Fitting a nanobody to a helical patch on a Pseudomonas DUF4376 protein

Hydrophobic side chains are easy to bury until charged ones crowd around them. On this DUF4376 domain-containing protein from Pseudomonas, the helices at the binding site mix leucines, an isoleucine and an alanine with arginines and an aspartate, so a binder has to cover the oily surface without stranding the charges. All structures here were predicted, and effects on binding were inferred from their interface scores, not measured.

The target sequence was MMDVALALEDLVPAACRGGSLTDNTREQYEALRWEDDRPKPTWEQLESAWAERQPEIAREDFKEERRKAVAAITVELDGQVFDGNEVSQSRMARAILALVDGEEAPWVLHDNTVITVTRDKLLAVLRLAGKRQTELWIPPANVS

The starting nanobody, numbered sequentially along its chain, was EVQLVESGGGLVQAGGSLRLSCVASGISIDGMILAWYRQPPGNERDWVATIFNDLLLYADSVKGRFTVSRDNAKNTLYLQMNSLEPEDTATYYCWDPENRIWGQGTLVTVSS

Computed backbone of the complex, before any changes:
């Protein structure tokens, strides 16, 4: 849906005008009182400006969705769901280095359940989280 | 067979620099957690640094002086050691916690 106010700002920055643009309709735009010395854009010119904006909007939306996805990484192992974001990966790495063979440590799952984990289990979870983060950062080959 | 082979140790004066290498064979280091440890004479092994993808962790005693890095094409882990102090004298080991493999170690001696 075209944002008429943004499209107008692209064509006539800070336009002198009166009326409302809140419903993003042609009728509301054409009823707009035009007080600017610059020509009032046609509806078709707004549509063209809006279309030209779409690649940048899509790019920014993709970046935001990727950032949210990385922050929300979870991984499943043995029917248990672990947090796998960057903070959790750092905690896993530190725990892996601190544990000796056969030692167990308490660990808080994504749902706040507390389990015990070995170093080997944390290693497996860490590798899954790292792989997921890499996949989220690299777009599929067919995305252009 | 998985092997880790350290090199680059030697004698250096305080304030000097060394770069250690750990070449892995039998595994790819890409996507692995790997660590550097050191064993001072007559003491136990102490953790120095860890790398996992872009995650870099350092012991407090080496922060700002040591840098861990890797070159996946050469299957090699590095430890750049700057501003060396006599307390850094130790045998340095690379450690693969997943395969439970230590390298043979490389000796670093820092003289006053």
């Amino acid at each position: 849906m075209m944002d008429v106010a943004l499209a107008l700002e692209d064509l006539v920055p800070a336009a002198c005008r009166g009326g409302s643009l809140t419903d993003n309709t042609r009728e509301q735009y054409e009823a707009l009182r035009w007080e600017d010395d610059r020509p009032k854009p046609t509806w078709e010119q707004l549509e063209s400006a809006w279309a030209e904006r779409q690649p940048e909007i899509a790019r920014e939306d993709f970046k935001e969705e990727r950032r949210k996805a990385v922050a929300a990484i979870t991984v499943e192992l043995d029917g248990q769901v672990f947090d796998g974001n960057e903070v959790s990966q750092s905690r896993m790495a530190r725990a892996i280095l601190a544990l000796v063979d056969g030692e167990e440590a308490p660990w808080v799952l994504h749902d706040n359940t507390v389990i015990t984990v070995t170093r080997d289990k944390l290693l497996a979870v860490l590798r899954l989280a790292g792989k997921r983060q890499t996949e989220l950062w690299i777009p599929p080959a067919n995305v252009s | 067979e998985v092997q880790l082979v350290e090199s680059g140790g030697g004698l250096v004066q305080a304030g000097g620099s060394l770069r250690l290498s750990c070449v892995a064979s039998g595994i790819s280091i890409d996507g692995m957690i790997l660590a550097w440890y050191r064993q001072p004479p007559g003491n136990e092994r102490d953790w120095v640094a860890t790398i996992f993808n872009d995650l870099l962790l350092y012991a407090d005693s080496v922060k700002g002086r040591f840098t861990v890095s890797r070159d996946n094409a050469k299957n090699t882990l590095y430890l750049q050691m700057n501003s060396l102090e006599p307390e850094d004298t130790a045998t340095y080991y690379c450690w693969d916690p997943e395969n439970r493999i230590w390298g043979q170690g490389t000796l670093v001696t820092v003289s006053s």

Each design mutated the nanobody and was compared with the reference, the best design up to that point, which initially was the starting sequence.

The first design, F52H, replaced a CDR2 phenylalanine that lay against the target's L126 and G130. It was predicted to be severely damaging, and no reliable complex emerged. Histidine's smaller, more polar ring was probably a poor cover for that nonpolar surface.

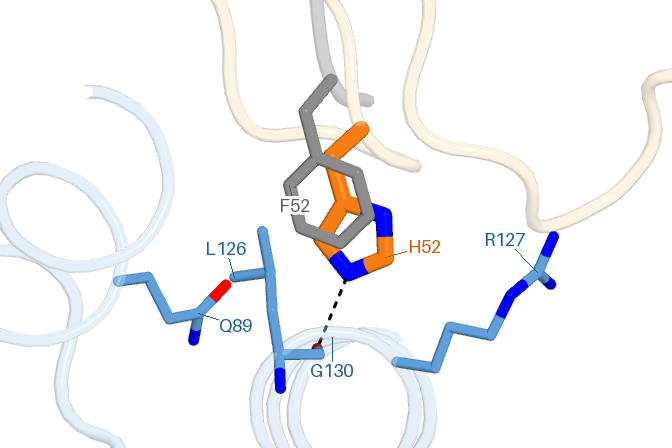
F52H is shown near target Q89, L126, R127 and G130, with the old side chain gray, the new one orange and target residues blue. Dashes in these pictures mark polar contacts in a single prediction; some don't hold up in repeat predictions, and the text doesn't count them.

T50S trimmed a CDR2 threonine that touched the target's L97. This design came out far behind in the prediction, without a convincing binding mode. Serine lacks threonine's methyl group, which suggests that nonpolar bulk mattered here.

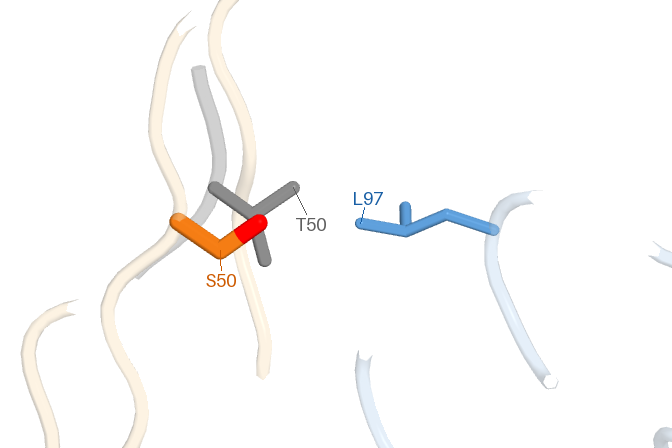
T50S is shown beside target L97.

In CDR1, I33M changed an isoleucine resting on target A93 and L126. Predicted affinity was much higher, and this became the reference. Methionine kept those partners and added target I96 and L97, while the binder's T50 drew back from L97. The longer, flexible chain plausibly filled space that the small threonine left open.

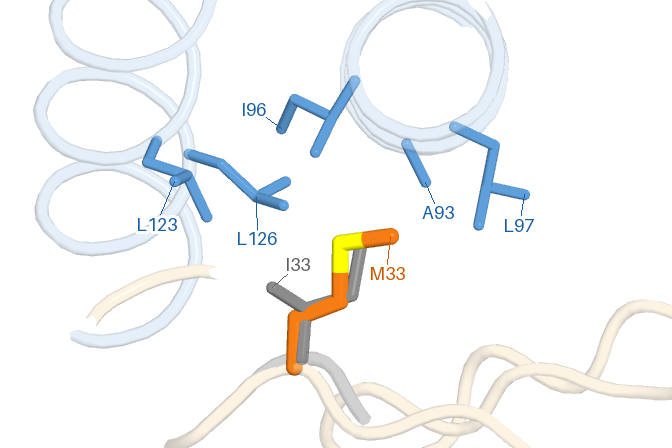
I33M is shown among target A93, I96, L97, L123 and L126.

F52I, at the ring covering target L126 and G130, was paired with E98V, at a CDR3 glutamate salt-bridged to target R127. The pair was far inferior by the score, and its placement was uncertain. Losing either the ring or the charge could have been responsible.

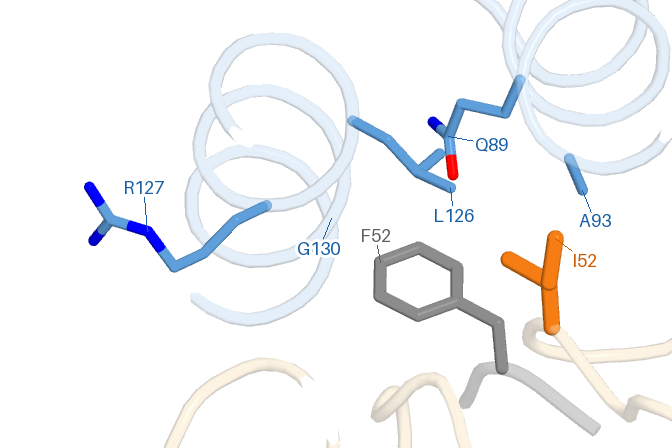
F52I is shown with target A93, L126, R127 and G130.

F52L changed the same ring, together with N53F at a CDR2 asparagine that only grazed target G130 and T134. These mutations were predicted to weaken binding greatly. Leucine touched target L126 and R127, and the new phenylalanine lay on G130 and K131. A ring one position along apparently could not stand in for the original, though the two effects were not separated.

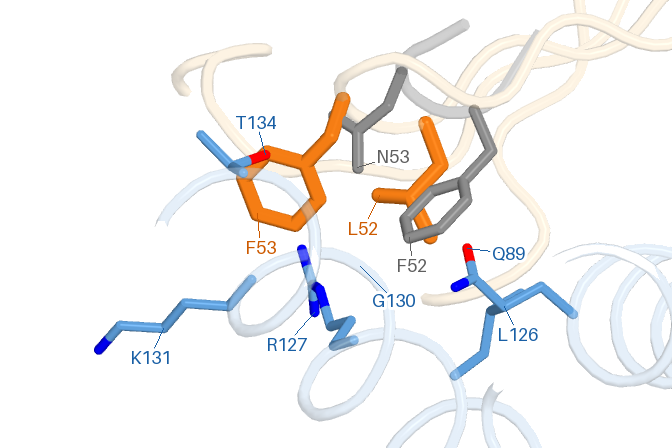
F52L and N53F are shown near target L126, R127, G130, K131 and T134.

M33P replaced the methionine spanning target A93, I96, L97 and L126. Alongside it, R100N removed a CDR3 arginine that formed salt bridges with target D101 and D120 but sat close to the positive R119. The design fell far behind, with no trustworthy predicted pose. Proline may have distorted CDR1, and asparagine cannot form salt bridges.

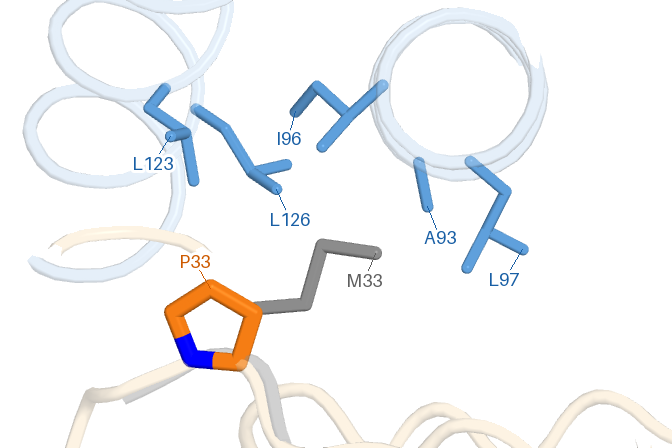
M33P is laid onto the earlier design's pose, near target A93, I96, L97 and L126.

L55I altered a CDR2 leucine in contact with target S90. Predicted affinity was lower. Isoleucine touched both Q89 and S90 on the target, so the contacts offered no obvious explanation.

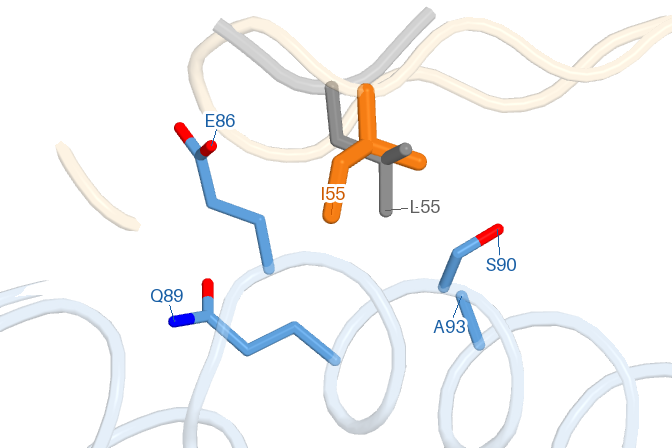
L55I is shown beside target Q89 and S90.

T50N changed the threonine now just brushing target L97, and R100H changed the arginine paired with target D101 and D120. The combination was predicted to be highly damaging and could not be docked with confidence. A polar amide beside leucine and a mostly neutral histidine beside aspartates were both plausible culprits.

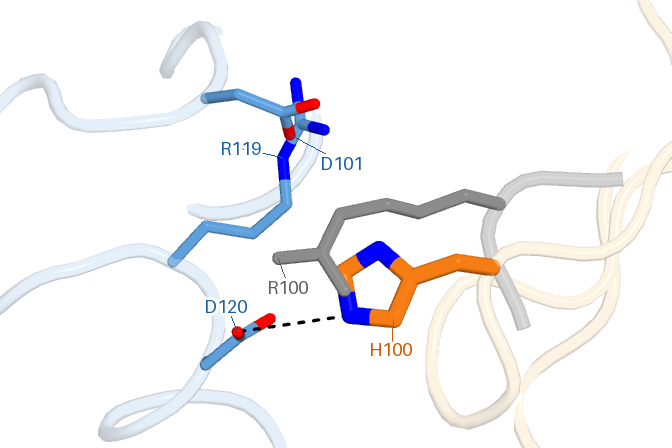
R100H is shown with target D101, R119 and D120.

T50F and R100K revisited that threonine and that arginine. This pair was superior by the score and became the reference, with I33M retained. Phenylalanine covered target A93 and L97, while lysine kept the D120 salt bridge, gave up D101 and avoided R119. The binder's M33 left A93, I96 and L97 to lie on L126 and R127. Its framework Y37 gained a hydrogen bond to the backbone of target L97, and its G31 backbone regained one to R127. Better hydrophobic cover and less repulsion could both have helped.

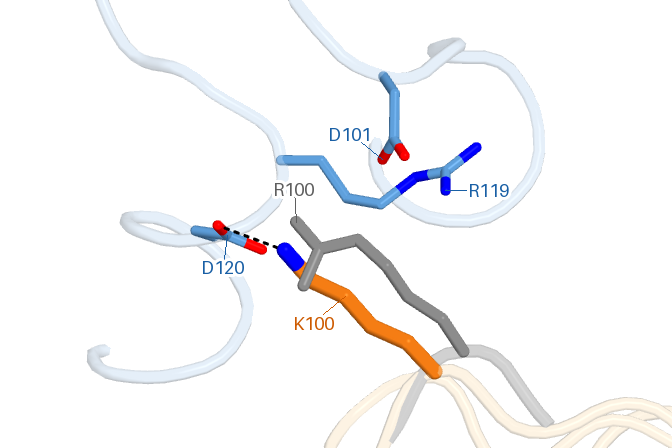
R100K is shown with target D101, R119 and D120.

M32W enlarged a CDR1 methionine that skimmed target R127, and L57W enlarged a CDR2 leucine lying on target A93 and R94. Predicted affinity dropped sharply. W32 settled against R127 and W57 against S90 and A93, while the binder's L55 lost S90. The bulky rings may have disturbed the neighboring fit.

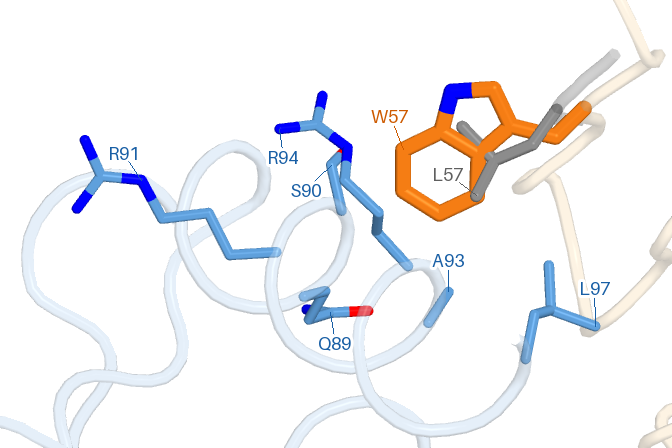
L57W is shown near target S90, A93 and R94.

F52I was then tried alone, where the ring now touched target L126, R127 and G130. It was predicted to weaken binding substantially. Isoleucine held only L126, and a new hydrogen bond from the binder's N53 to the G130 backbone did not compensate. Hydrophobicity alone seemed insufficient, probably because a broad, flat ring fits better over glycine.

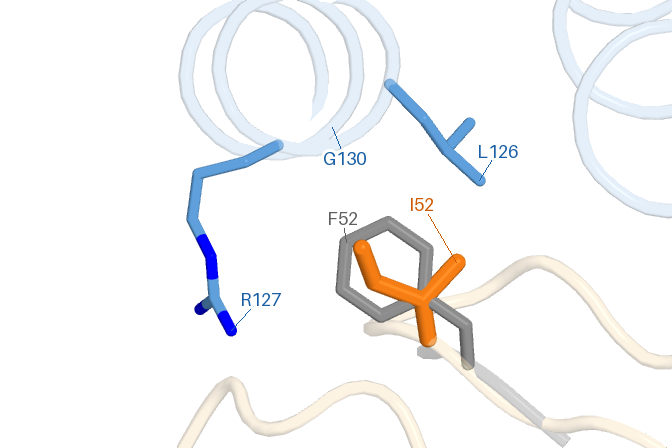
F52I is shown with target L126, R127 and G130.

L55A and L57P replaced the CDR2 leucines covering target Q89 and S90, and A93 and R94, respectively. The result was much inferior by the score. Alanine retained only Q89, proline kept its predecessor's partners, and the binder's D54 approached the similarly charged target E86. Lost packing, a constrained backbone or repulsion could each have contributed.

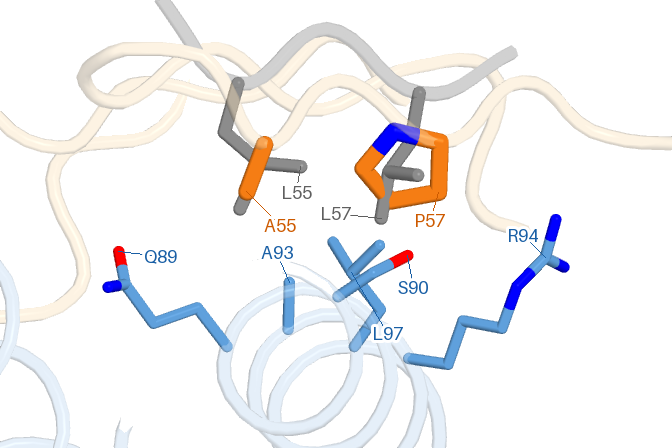
L55A and L57P are shown near target Q89, S90, A93 and R94.

F50D changed the ring on target A93 and L97, while L57I changed the leucine on A93 and R94. The prediction put this design far behind and gave no dependable pose. Burying aspartate against hydrocarbon is costly, making it the likelier cause.

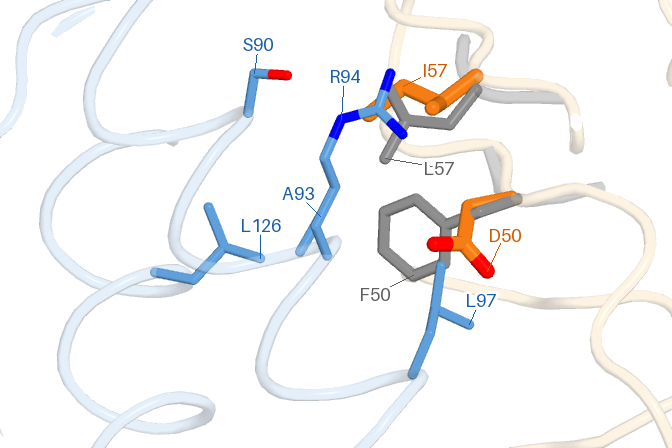
F50D and L57I are laid onto the earlier design's pose, near target A93, R94 and L97.

L57D, at that same leucine, came with P97L, at a CDR3 proline touching target L123. Together they were predicted to be damaging. Aspartate formed a salt bridge with target R94, and the new leucine still met L123. However, the binder's Y37 lost its hydrogen bond and its W95 left target R119, losses that may have outweighed the new charge pair.

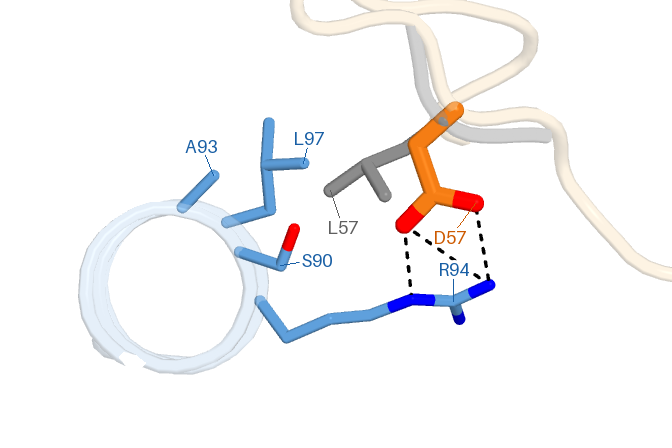
L57D is shown near target S90, A93, R94 and L97.

G31E added a side chain to a CDR1 glycine whose backbone hydrogen-bonded to target R127. It was predicted to be tolerated, leaving the reference in place. The bond persisted and glutamate found no salt bridge, consistent with a position that works through its backbone.

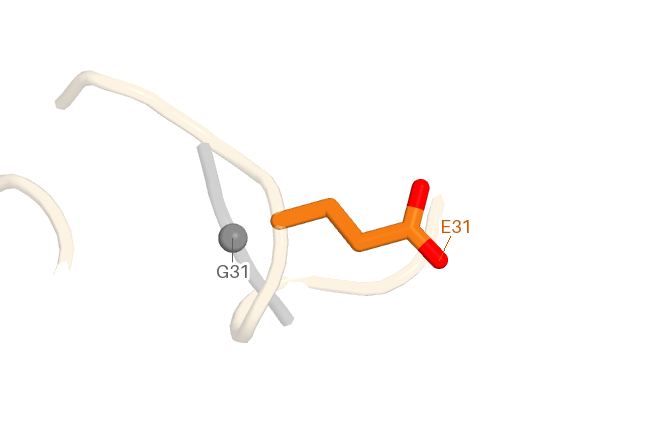
G31E is shown with no target residue close enough to be drawn.

F52T removed the ring over target L126, R127 and G130, and E98W removed the glutamate paired with R127. Predicted affinity was far lower. Threonine made no lasting contact, and although tryptophan lay against target L123, A124 and R127, both the salt bridge and the binder's G31 hydrogen bond disappeared. Given the other results at position 52, losing that ring might alone have sufficed.

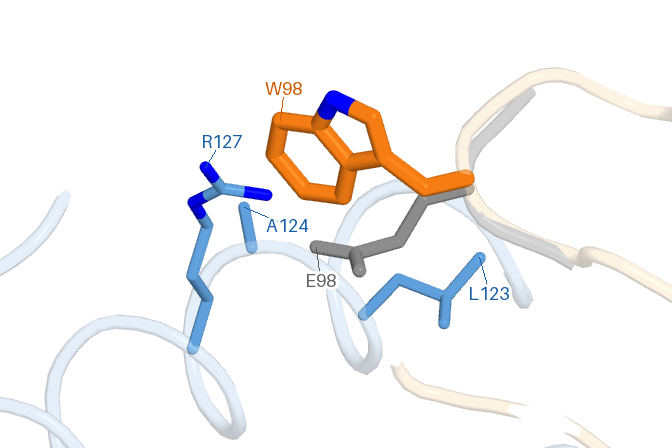
E98W is shown with target L123, A124 and R127.

L57I was tested by itself, again replacing the leucine on target A93 and R94. The prediction was essentially level, and the reference stayed. Isoleucine kept R94 and traded A93 for S90, apparently an even exchange. This pointed to F50D as the main problem in their earlier pairing.

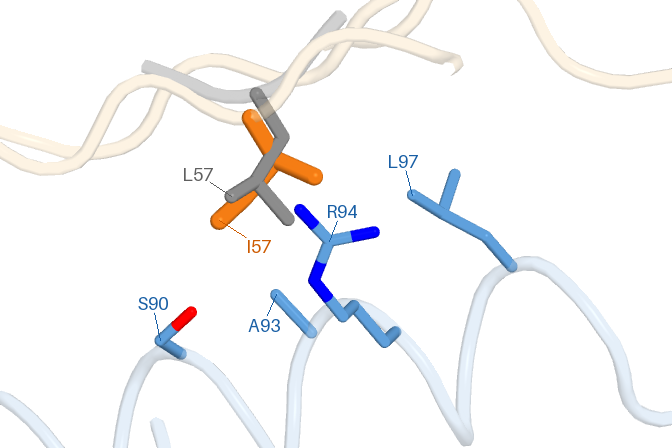
L57I is shown near target S90, A93 and R94.

M33I restored the starting residue where methionine now touched target L126 and R127. Predicted affinity hardly changed, and methionine was kept. Isoleucine packed against target L123 and L126. Methionine's earlier advantage had probably faded because the binder's F50 now covered A93 and L97.

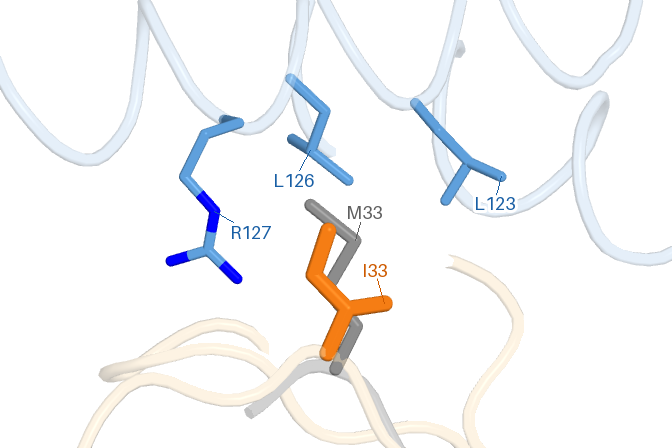
M33I is shown with target L123, L126 and R127.

The best design overall carried I33M, T50F and R100K. It came out far ahead of the start in the prediction, with a confidently modelled interface.

Its sequence was EVQLVESGGGLVQAGGSLRLSCVASGISIDGMMLAWYRQPPGNERDWVAFIFNDLLLYADSVKGRFTVSRDNAKNTLYLQMNSLEPEDTATYYCWDPENKIWGQGTLVTVSS

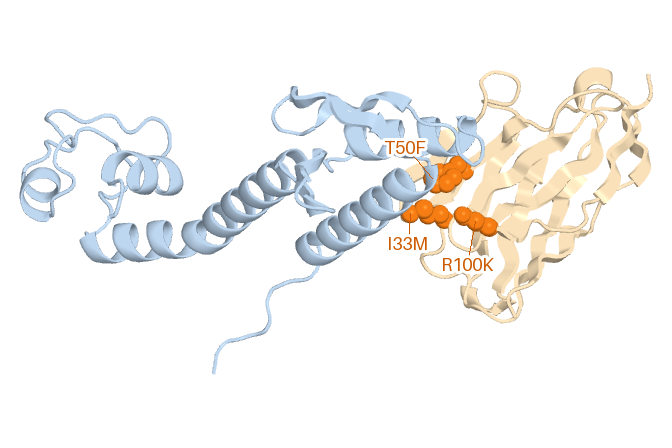
The final complex is shown with the target pale blue, the binder pale orange and the side chains that differ from the start as orange spheres.

For this target, the predictions favored a hydrophobic center with matched charges around it. Phenylalanine at binder position 52 covered target L126, R127 and G130, and every design that replaced it fell far behind. Target A93 and L97 were best served by nonpolar bulk, from M33 or from F50 with framework Y37 and W47 alongside. With F50 present, position 33 accepted methionine or isoleucine. Leucine was preferred at 55, and leucine or isoleucine suited 57.

At the rim, the favored design paired binder E98 with target R127 and binder K100 with target D120, although neither position was tested alone. Position 31 contributed through its backbone. The predictions argued against small polar or acidic residues at 50 and against losing the ring at 52. Less certainly, since these came in pairs, they discouraged removing the CDR3 charges and introducing proline or tryptophan at the loop positions tried.